The target was a bacterial 5-hydroxyisourate hydrolase.

Target sequence: MTSGFLTTHVLDTAKGLPAEGIEIVLFRVNGDSREKIATAVTNDDGRTDTPILPAGDFATGTYELIFYAGDYLRRTGQVTVEPLFLDQIPIRFGINEAEIHYHVPLLLSPYSYSTYRGS

Starting minibinder sequence: SSEEDEELLERLRHLKRFIREAVDDGEKAGVRLLYQAVQQNLAAHPTDSPEIARLAAEIRALANQ

Predicted starting complex, target first:
Amino acid sequence: MTSGFLTTHVLDTAKGLPAEGIEIVLFRVNGDSREKIATAVTNDDGRTDTPILPAGDFATGTYELIFYAGDYLRRTGQVTVEPLFLDQIPIRFGINEAEIHYHVPLLLSPYSYSTYRGS
Amino acid sequence: SSEEDEELLERLRHLKRFIREAVDDGEKAGVRLLYQAVQQNLAAHPTDSPEIARLAAEIRALANQ
């Protein structure tokens, strides 16, 4: 049993808004394979309503978040020409402490993104 | 223009809120990256607005805590 949990947050830095309605998929990575373990859609504050990996399911390991940013960028009229420069944005990271909160946000614009380990 | 200034003010108010949250959470990398977004928005819309100048100064002070 672990007390840690994983959260995320998507901010549209080109429009200065939380990015609502972005689909996010979380995978656990095991060698050459990956297992989908959660999905969420960002709310009106650009967050998920519950942690994308809650305390009861939290474990150390290698994970990958996929942000479906392209559908958001199309819907908000920020990009028009296919294929998009940024569409699906994968972020692979490791969790090595089972008892703490990990926060992996996405700062998104049409041609650039940033992530960092928050707290 | 007054319309462009109002759009920029709204964007800066949201970015200020995000920076305040990152400051309160001790997320120094988040503060830095969000402040870069503020700087990019200001550069994209040069303006003489005193209201925007005051808000930009508030955000700068917040980001440098």

All structures and changes in binding described here were predicted by a computational model, not measured.

## Candidate 1: R11L, H14L, F18I

The starting design was the initial reference, the best design so far against which a candidate was judged. R11L, H14L and F18I altered its first helix, where R11 had rested against target K15, H14 had touched target G16 and L17 and hydrogen-bonded to the G16 backbone, and F18 had covered target L11, L17 and P18.

With these mutations, engagement with the target was predicted to be impaired. The binder could not be placed reliably. Losing the histidine's hydrogen bond or the phenylalanine's broad ring might have been responsible, but the effects could not be separated.

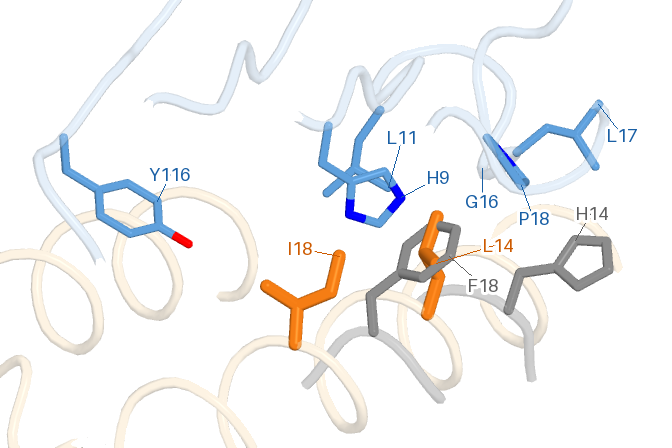
H14L and F18I near target L11, G16, L17 and P18, with old side chains in gray, new ones in orange and target residues in blue. These views use one predicted model apiece and draw its polar contacts as dashes; the text counts only contacts that most of the models share.

## Candidate 2: S49D

S49D put a negative charge on a binder loop residue that had no steady contact with the target. Once it was made, the binder was expected to grip about as tightly as the reference. The aspartate found no partner either, and it was not kept.

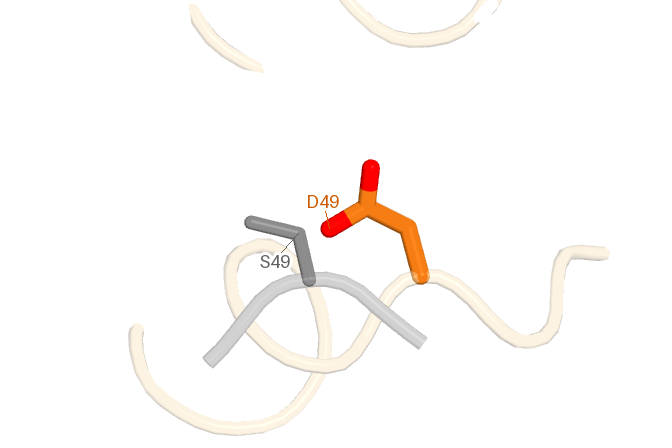
S49D, with no target residue near enough to be drawn.

## Candidate 3: E27L

E27L replaced a binder loop glutamate that had lain against target Y116 and G118, hydrogen-bonding to Y116 and to the backbone of target S119. The predicted binding outlook was negative. No dependable bound arrangement emerged. A leucine side chain cannot form hydrogen bonds, which suggested that this site needed a polar partner.

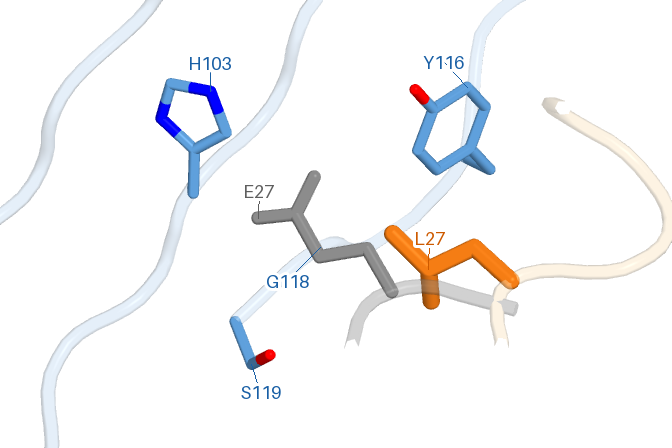
E27L beside target H103, Y116, G118 and S119.

## Candidate 4: D25G, L33Q, L34Y

D25G changed a first-helix residue whose backbone had hydrogen-bonded to target S119. L33Q and L34Y changed two second-helix leucines that had both touched target L107, with L33 also reaching target S114 and Y116.

The computed effect on binding was negative, and the binder's position became uncertain. Glycine might have loosened the helix, or the more polar glutamine and tyrosine might have suited the surface around target L107 poorly.

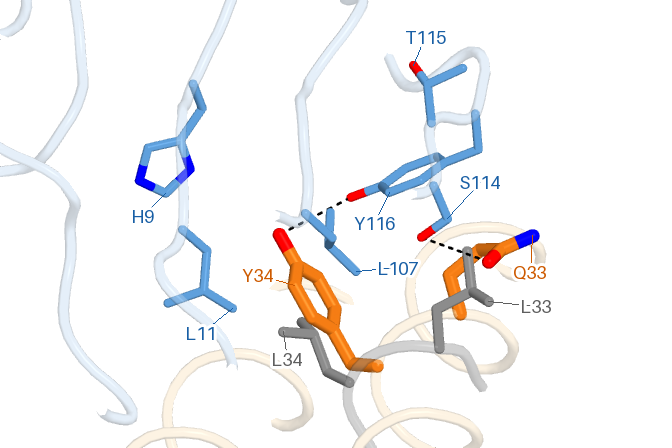
L33Q and L34Y near target L11, L107, S114 and Y116.

## Candidate 5: D25K

D25K reversed the charge of the binder residue whose backbone had bonded to target S119. Applied to this binder, it was predicted to be beneficial, and the candidate became the reference.

The contacts did not explain the gain. The new lysine lay close to target R47, a pairing of like charges that would ordinarily be unfavorable.

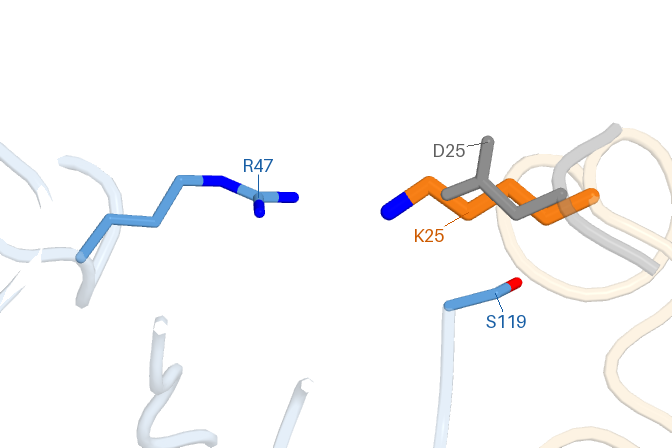
D25K beside target R47 and S119.

## Candidate 6: F18W

F18W enlarged the first-helix ring that, in the new reference, had lain over target L11, G16, L17 and P18. This mutation helped predicted binding, and it joined D25K in the reference.

Tryptophan touched the same residues, so its larger ring probably covered this mostly nonpolar patch more fully. Nearby, binder R11 gained contact with target G16, while binder L15 shifted from target G16 to T13.

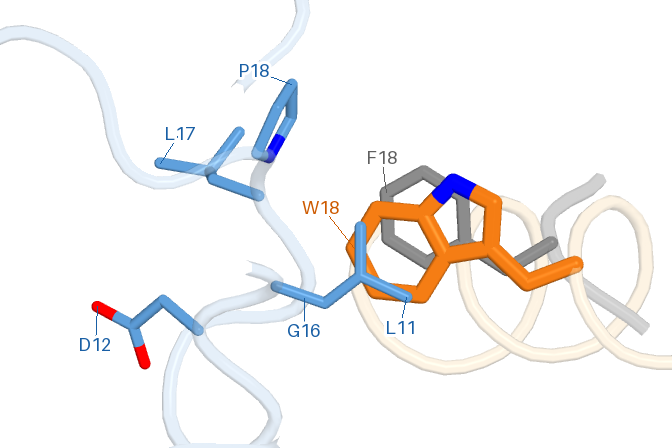
F18W with target L11, G16, L17 and P18.

## Candidate 7: L33T

L33T shortened the second-helix side chain that had spanned target L107, S114 and Y116. With threonine there, engagement was predicted to be severely impaired.

The new residue still met target L107 and S114 but no longer reached Y116. Lost packing against that ring was a likely cause, perhaps compounded by threonine's lower tendency to form a helix.

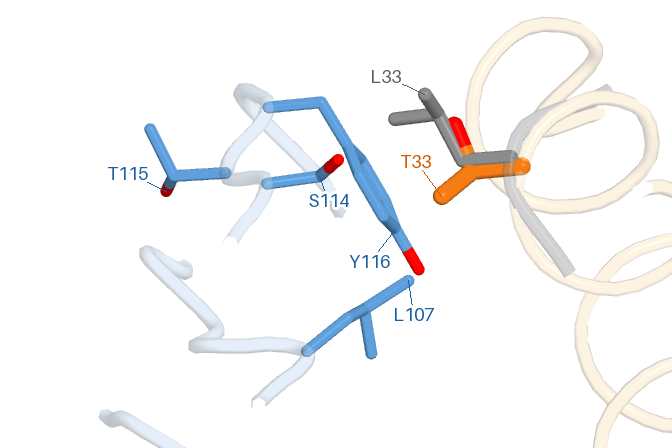
L33T near target L107, S114 and Y116.

## Candidate 8: R11E, H14F, A37Q

This candidate combined R11E, H14F and A37Q. Binder R11 had touched target K15 and G16, H14 had hydrogen-bonded to the target's G16 backbone, and A37, in the second helix, had sat against target T13. Once the mutations were made, the modelled grip was far looser than that of the reference.

Binder E11 only grazed the target, F14 met target G16 and L17 without the hydrogen bond, and L15 lost contact with target T13. These losses apparently outweighed a new hydrogen bond from binder Q37 to target T13 and a salt bridge from binder E21 to target R47.

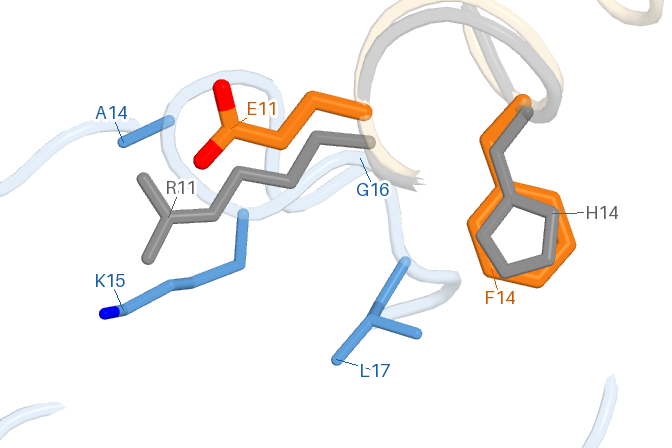
H14F and R11E beside target A14, K15, G16 and L17.

## Candidate 9: A57Q

A57Q changed an alanine in the binder's third helix that had made no lasting contact with the target. The computed outlook was neutral. Glutamine likewise stayed clear of the interface, and the reference was retained.

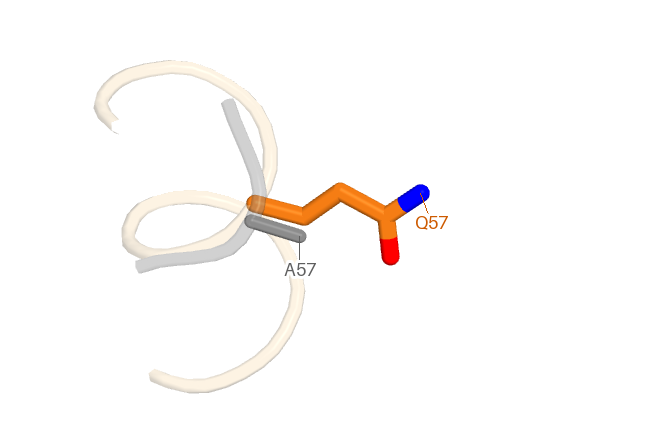
A57Q, with no target residue within drawing range.

## Candidate 10: E27D

E27D kept the charge of the binder's loop glutamate but removed one methylene group. E27 had hydrogen-bonded to target Y116 and S119 and rested on G118. The predicted effect on binding was strongly negative.

Aspartate merely brushed those residues. Taken with E27L, this suggested that the site required both a hydrogen-bonding group and a side chain long enough to deliver it.

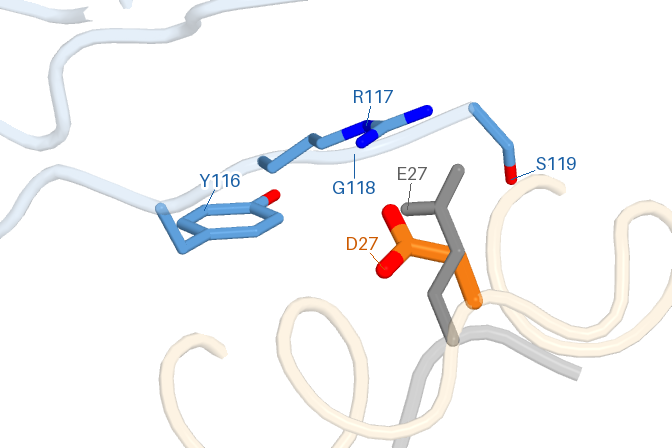
E27D near target Y116, G118 and S119.

## Candidate 11: L15Q, A29L, L33F

L15Q made the binder's contact with target T13 polar. A29L and L33F enlarged two second-helix residues that had touched target Y116, the latter also meeting L107 and S114. Applied together, they were predicted to be highly detrimental.

Binder Q15 scarcely reached target T13, whereas L29 and F33 kept their predecessors' partners. Weaker packing at position 15 and crowding around target Y116 were both plausible causes.

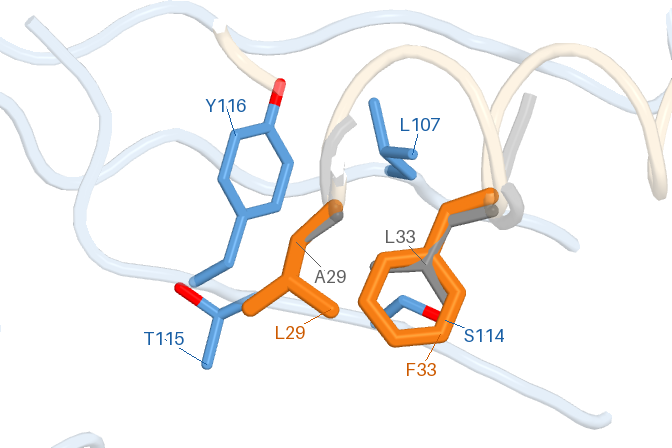
L33F and A29L with target L107, S114 and Y116.

## Candidate 12: R11E, H14F, W18K

R11E, H14F and W18K altered the face of the first helix. Binder R11 had touched target K15 and G16, H14 had bonded to the target's G16 backbone, and W18 had covered target L11 and G16 through P18. The combination hurt predicted binding badly.

No trustworthy complex was obtained. A charged lysine probably suited the tryptophan's patch poorly, although the other two mutations had also been part of the large loss in candidate 8.

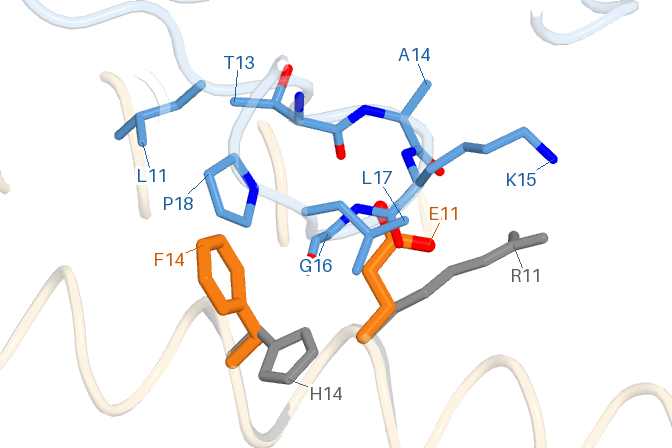
R11E and H14F near target K15, G16 and L17, with the candidate superimposed on the reference's bound position.

## Candidate 13: E6Q

E6Q removed a charge early in the binder's first helix, at a residue with no regular target partner. With this mutation, engagement was expected to be preserved. Glutamine also stayed out of the interface and was not carried forward.

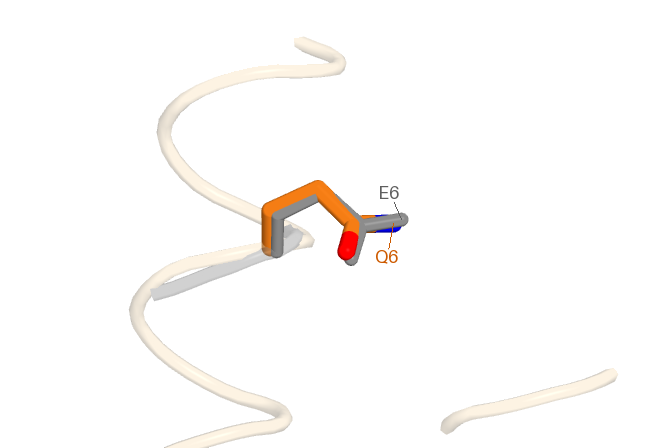
E6Q, with no target residue close enough to appear.

## Candidate 14: H14S, L15D, K25Q

H14S, L15D and K25Q all fell in the first helix. Binder H14 had bonded to the target's G16 backbone, L15 had leaned on target T13, and K25 had lightly touched target S119. Once mutated, the binder was predicted to hold the target far more loosely than the reference did.

Its placement was too uncertain for contacts to be assigned. Serine might have been too short to keep the hydrogen bond, and aspartate would have been costly to bury where a leucine had packed.

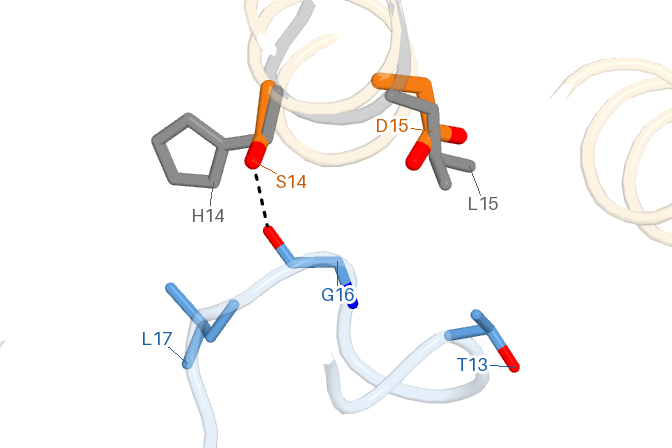
H14S and L15D beside target T13, G16 and L17.

## Candidate 15: E10R, L15F, N64S

L15F placed a ring where the binder had touched target T13. It came with E10R in the first helix and N64S in the third, both at positions without steady target contact. The predicted outlook was strongly positive, and all three entered the reference.

Binder F15 reached target G16 as well as T13, while R10 and S64 remained unengaged. In addition, binder R11 gained a hydrogen bond to the target's A14 backbone, H14 touched target L17, and R17 formed a salt bridge with target D45. The phenylalanine might have seated the helix better, but no candidate tested it alone, so the gain belonged to the set.

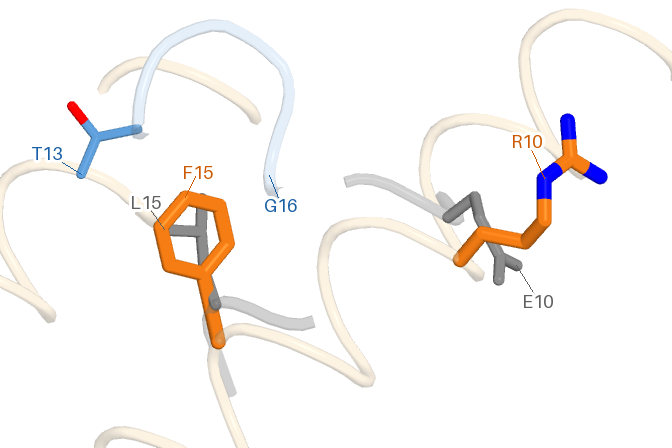
L15F and E10R, shown with target T13 and G16.

## Candidate 16: P50A

P50A replaced a proline at the start of the binder's third helix that had no stable target contact. The modelled effect was neutral, probably because alanine also lay outside the interface. The reference kept its proline.

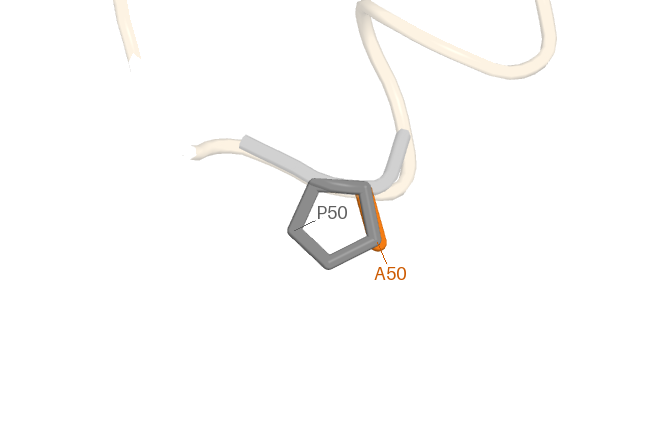
P50A, with no target residue near enough to show.

## Candidate 17: H45N

H45N exchanged a binder loop histidine that had not consistently touched the target. Applied to the reference, it was predicted to be neutral for binding. Asparagine added no lasting contact and was not adopted.

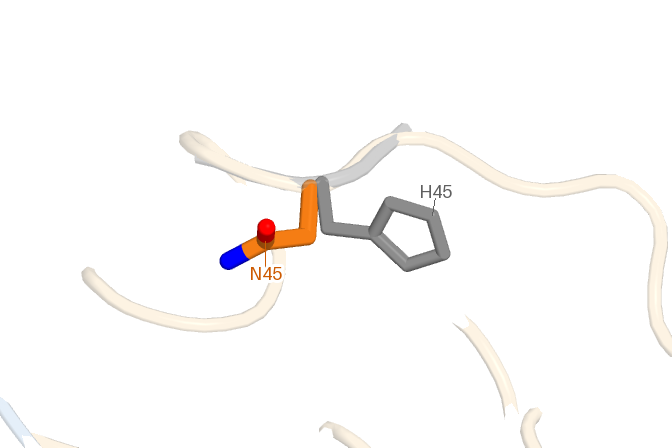
H45N, with the target too distant to be drawn.

## Candidate 18: E3P, A29T, Q40R

Of the binder residues changed by E3P, A29T and Q40R, only A29 had a steady partner, target Y116. These mutations left predicted binding about the same, and the reference stood.

Binder T29 still lay against target Y116, R40 only skimmed target T13, and P3 remained unengaged. Binder E27 regained a hydrogen bond to target Y116 without evident net benefit. Position 29 thus appeared to tolerate a modest increase in size, at least in this combination.

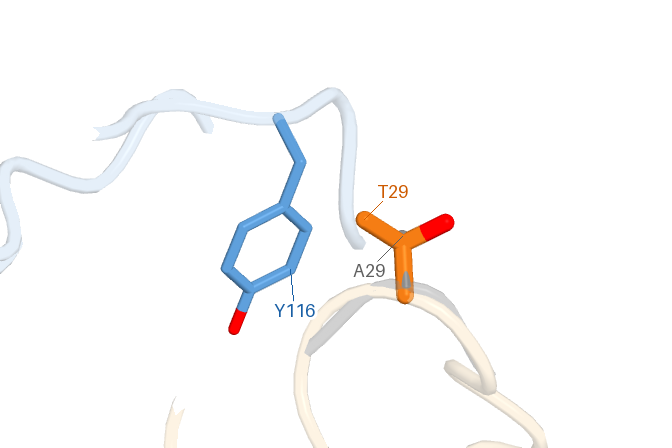
A29T beside target Y116.

## Candidate 19: R11E, E27I, L34F

R11E, E27I and L34F affected separate parts of the interface. Binder R11 had hydrogen-bonded to the target backbone at A14 and K15, E27 had bonded to target S119 while touching Y116 and G118, and L34 had rested on target L107. With these mutations, engagement was predicted to be greatly impaired.

Binder E11 and I27 kept their packing partners but lost the hydrogen bonds, while F34 touched target L11 as well as L107. The added nonpolar contact seemingly could not make up for the polar ones lost.

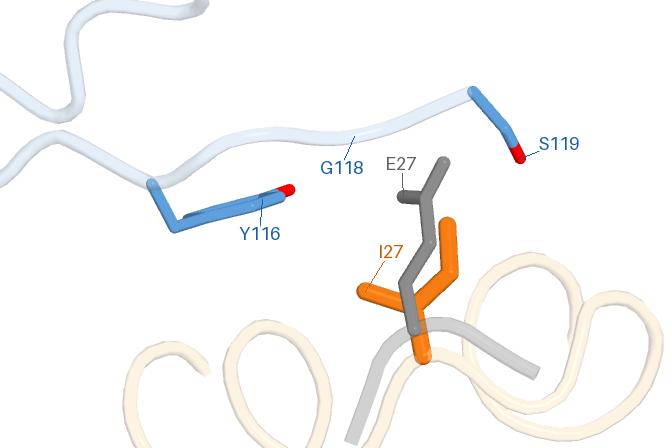
E27I near target Y116, G118 and S119.

## The final design and what the target favored

The best design was candidate 15, which carried E10R, L15F, F18W, D25K and N64S. It was predicted to bind far better than the starting design, and its interface was modelled with confidence.

Final sequence: SSEEDEELLRRLRHFKRWIREAVDKGEKAGVRLLYQAVQQNLAAHPTDSPEIARLAAEIRALASQ

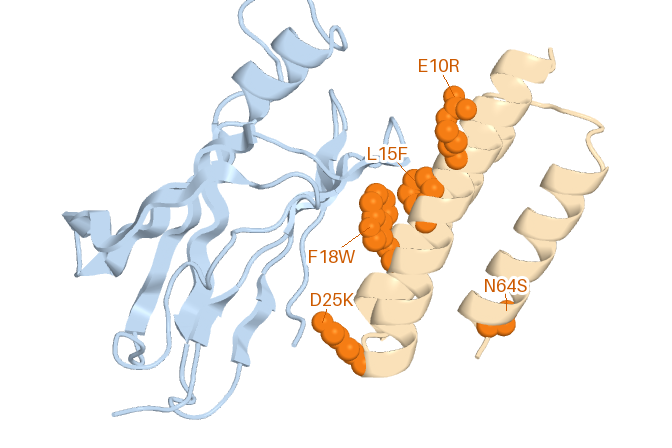
The whole final complex, with the target in pale blue, the binder in pale orange and the side chains that differ from the start as orange spheres.

The predictions favored large aromatic side chains where the binder's first helix met the target from L11 to P18. Tryptophan at position 18 helped on its own, and phenylalanine at 15 was part of the largest gain. Beside them, binder R11 and H14 hydrogen-bonded to the target backbone, while R17 and E21, never mutated, paired with target D45 and R47. Lysine was preferred to aspartate at position 25, next to target S119, for reasons that remained unclear.

Toward the target's C-terminus, the predictions favored glutamate at binder position 27, long enough to hydrogen-bond to target S119, and leucine at 33 against target S114 and Y116. A small residue at 29 on target Y116, leucine at 34 on target L107, and binder A37 and N41 at target T13 completed the interface.

The changes that most clearly lowered predicted binding were a shorter or nonpolar side chain at binder position 27 and threonine at 33. Evidence from combined mutations also argued against replacing R11 or H14, making position 15 polar, removing the ring at 18, or putting one at 34. Single mutations away from the interface, at positions 6, 45, 49, 50 and 57, made little predicted difference.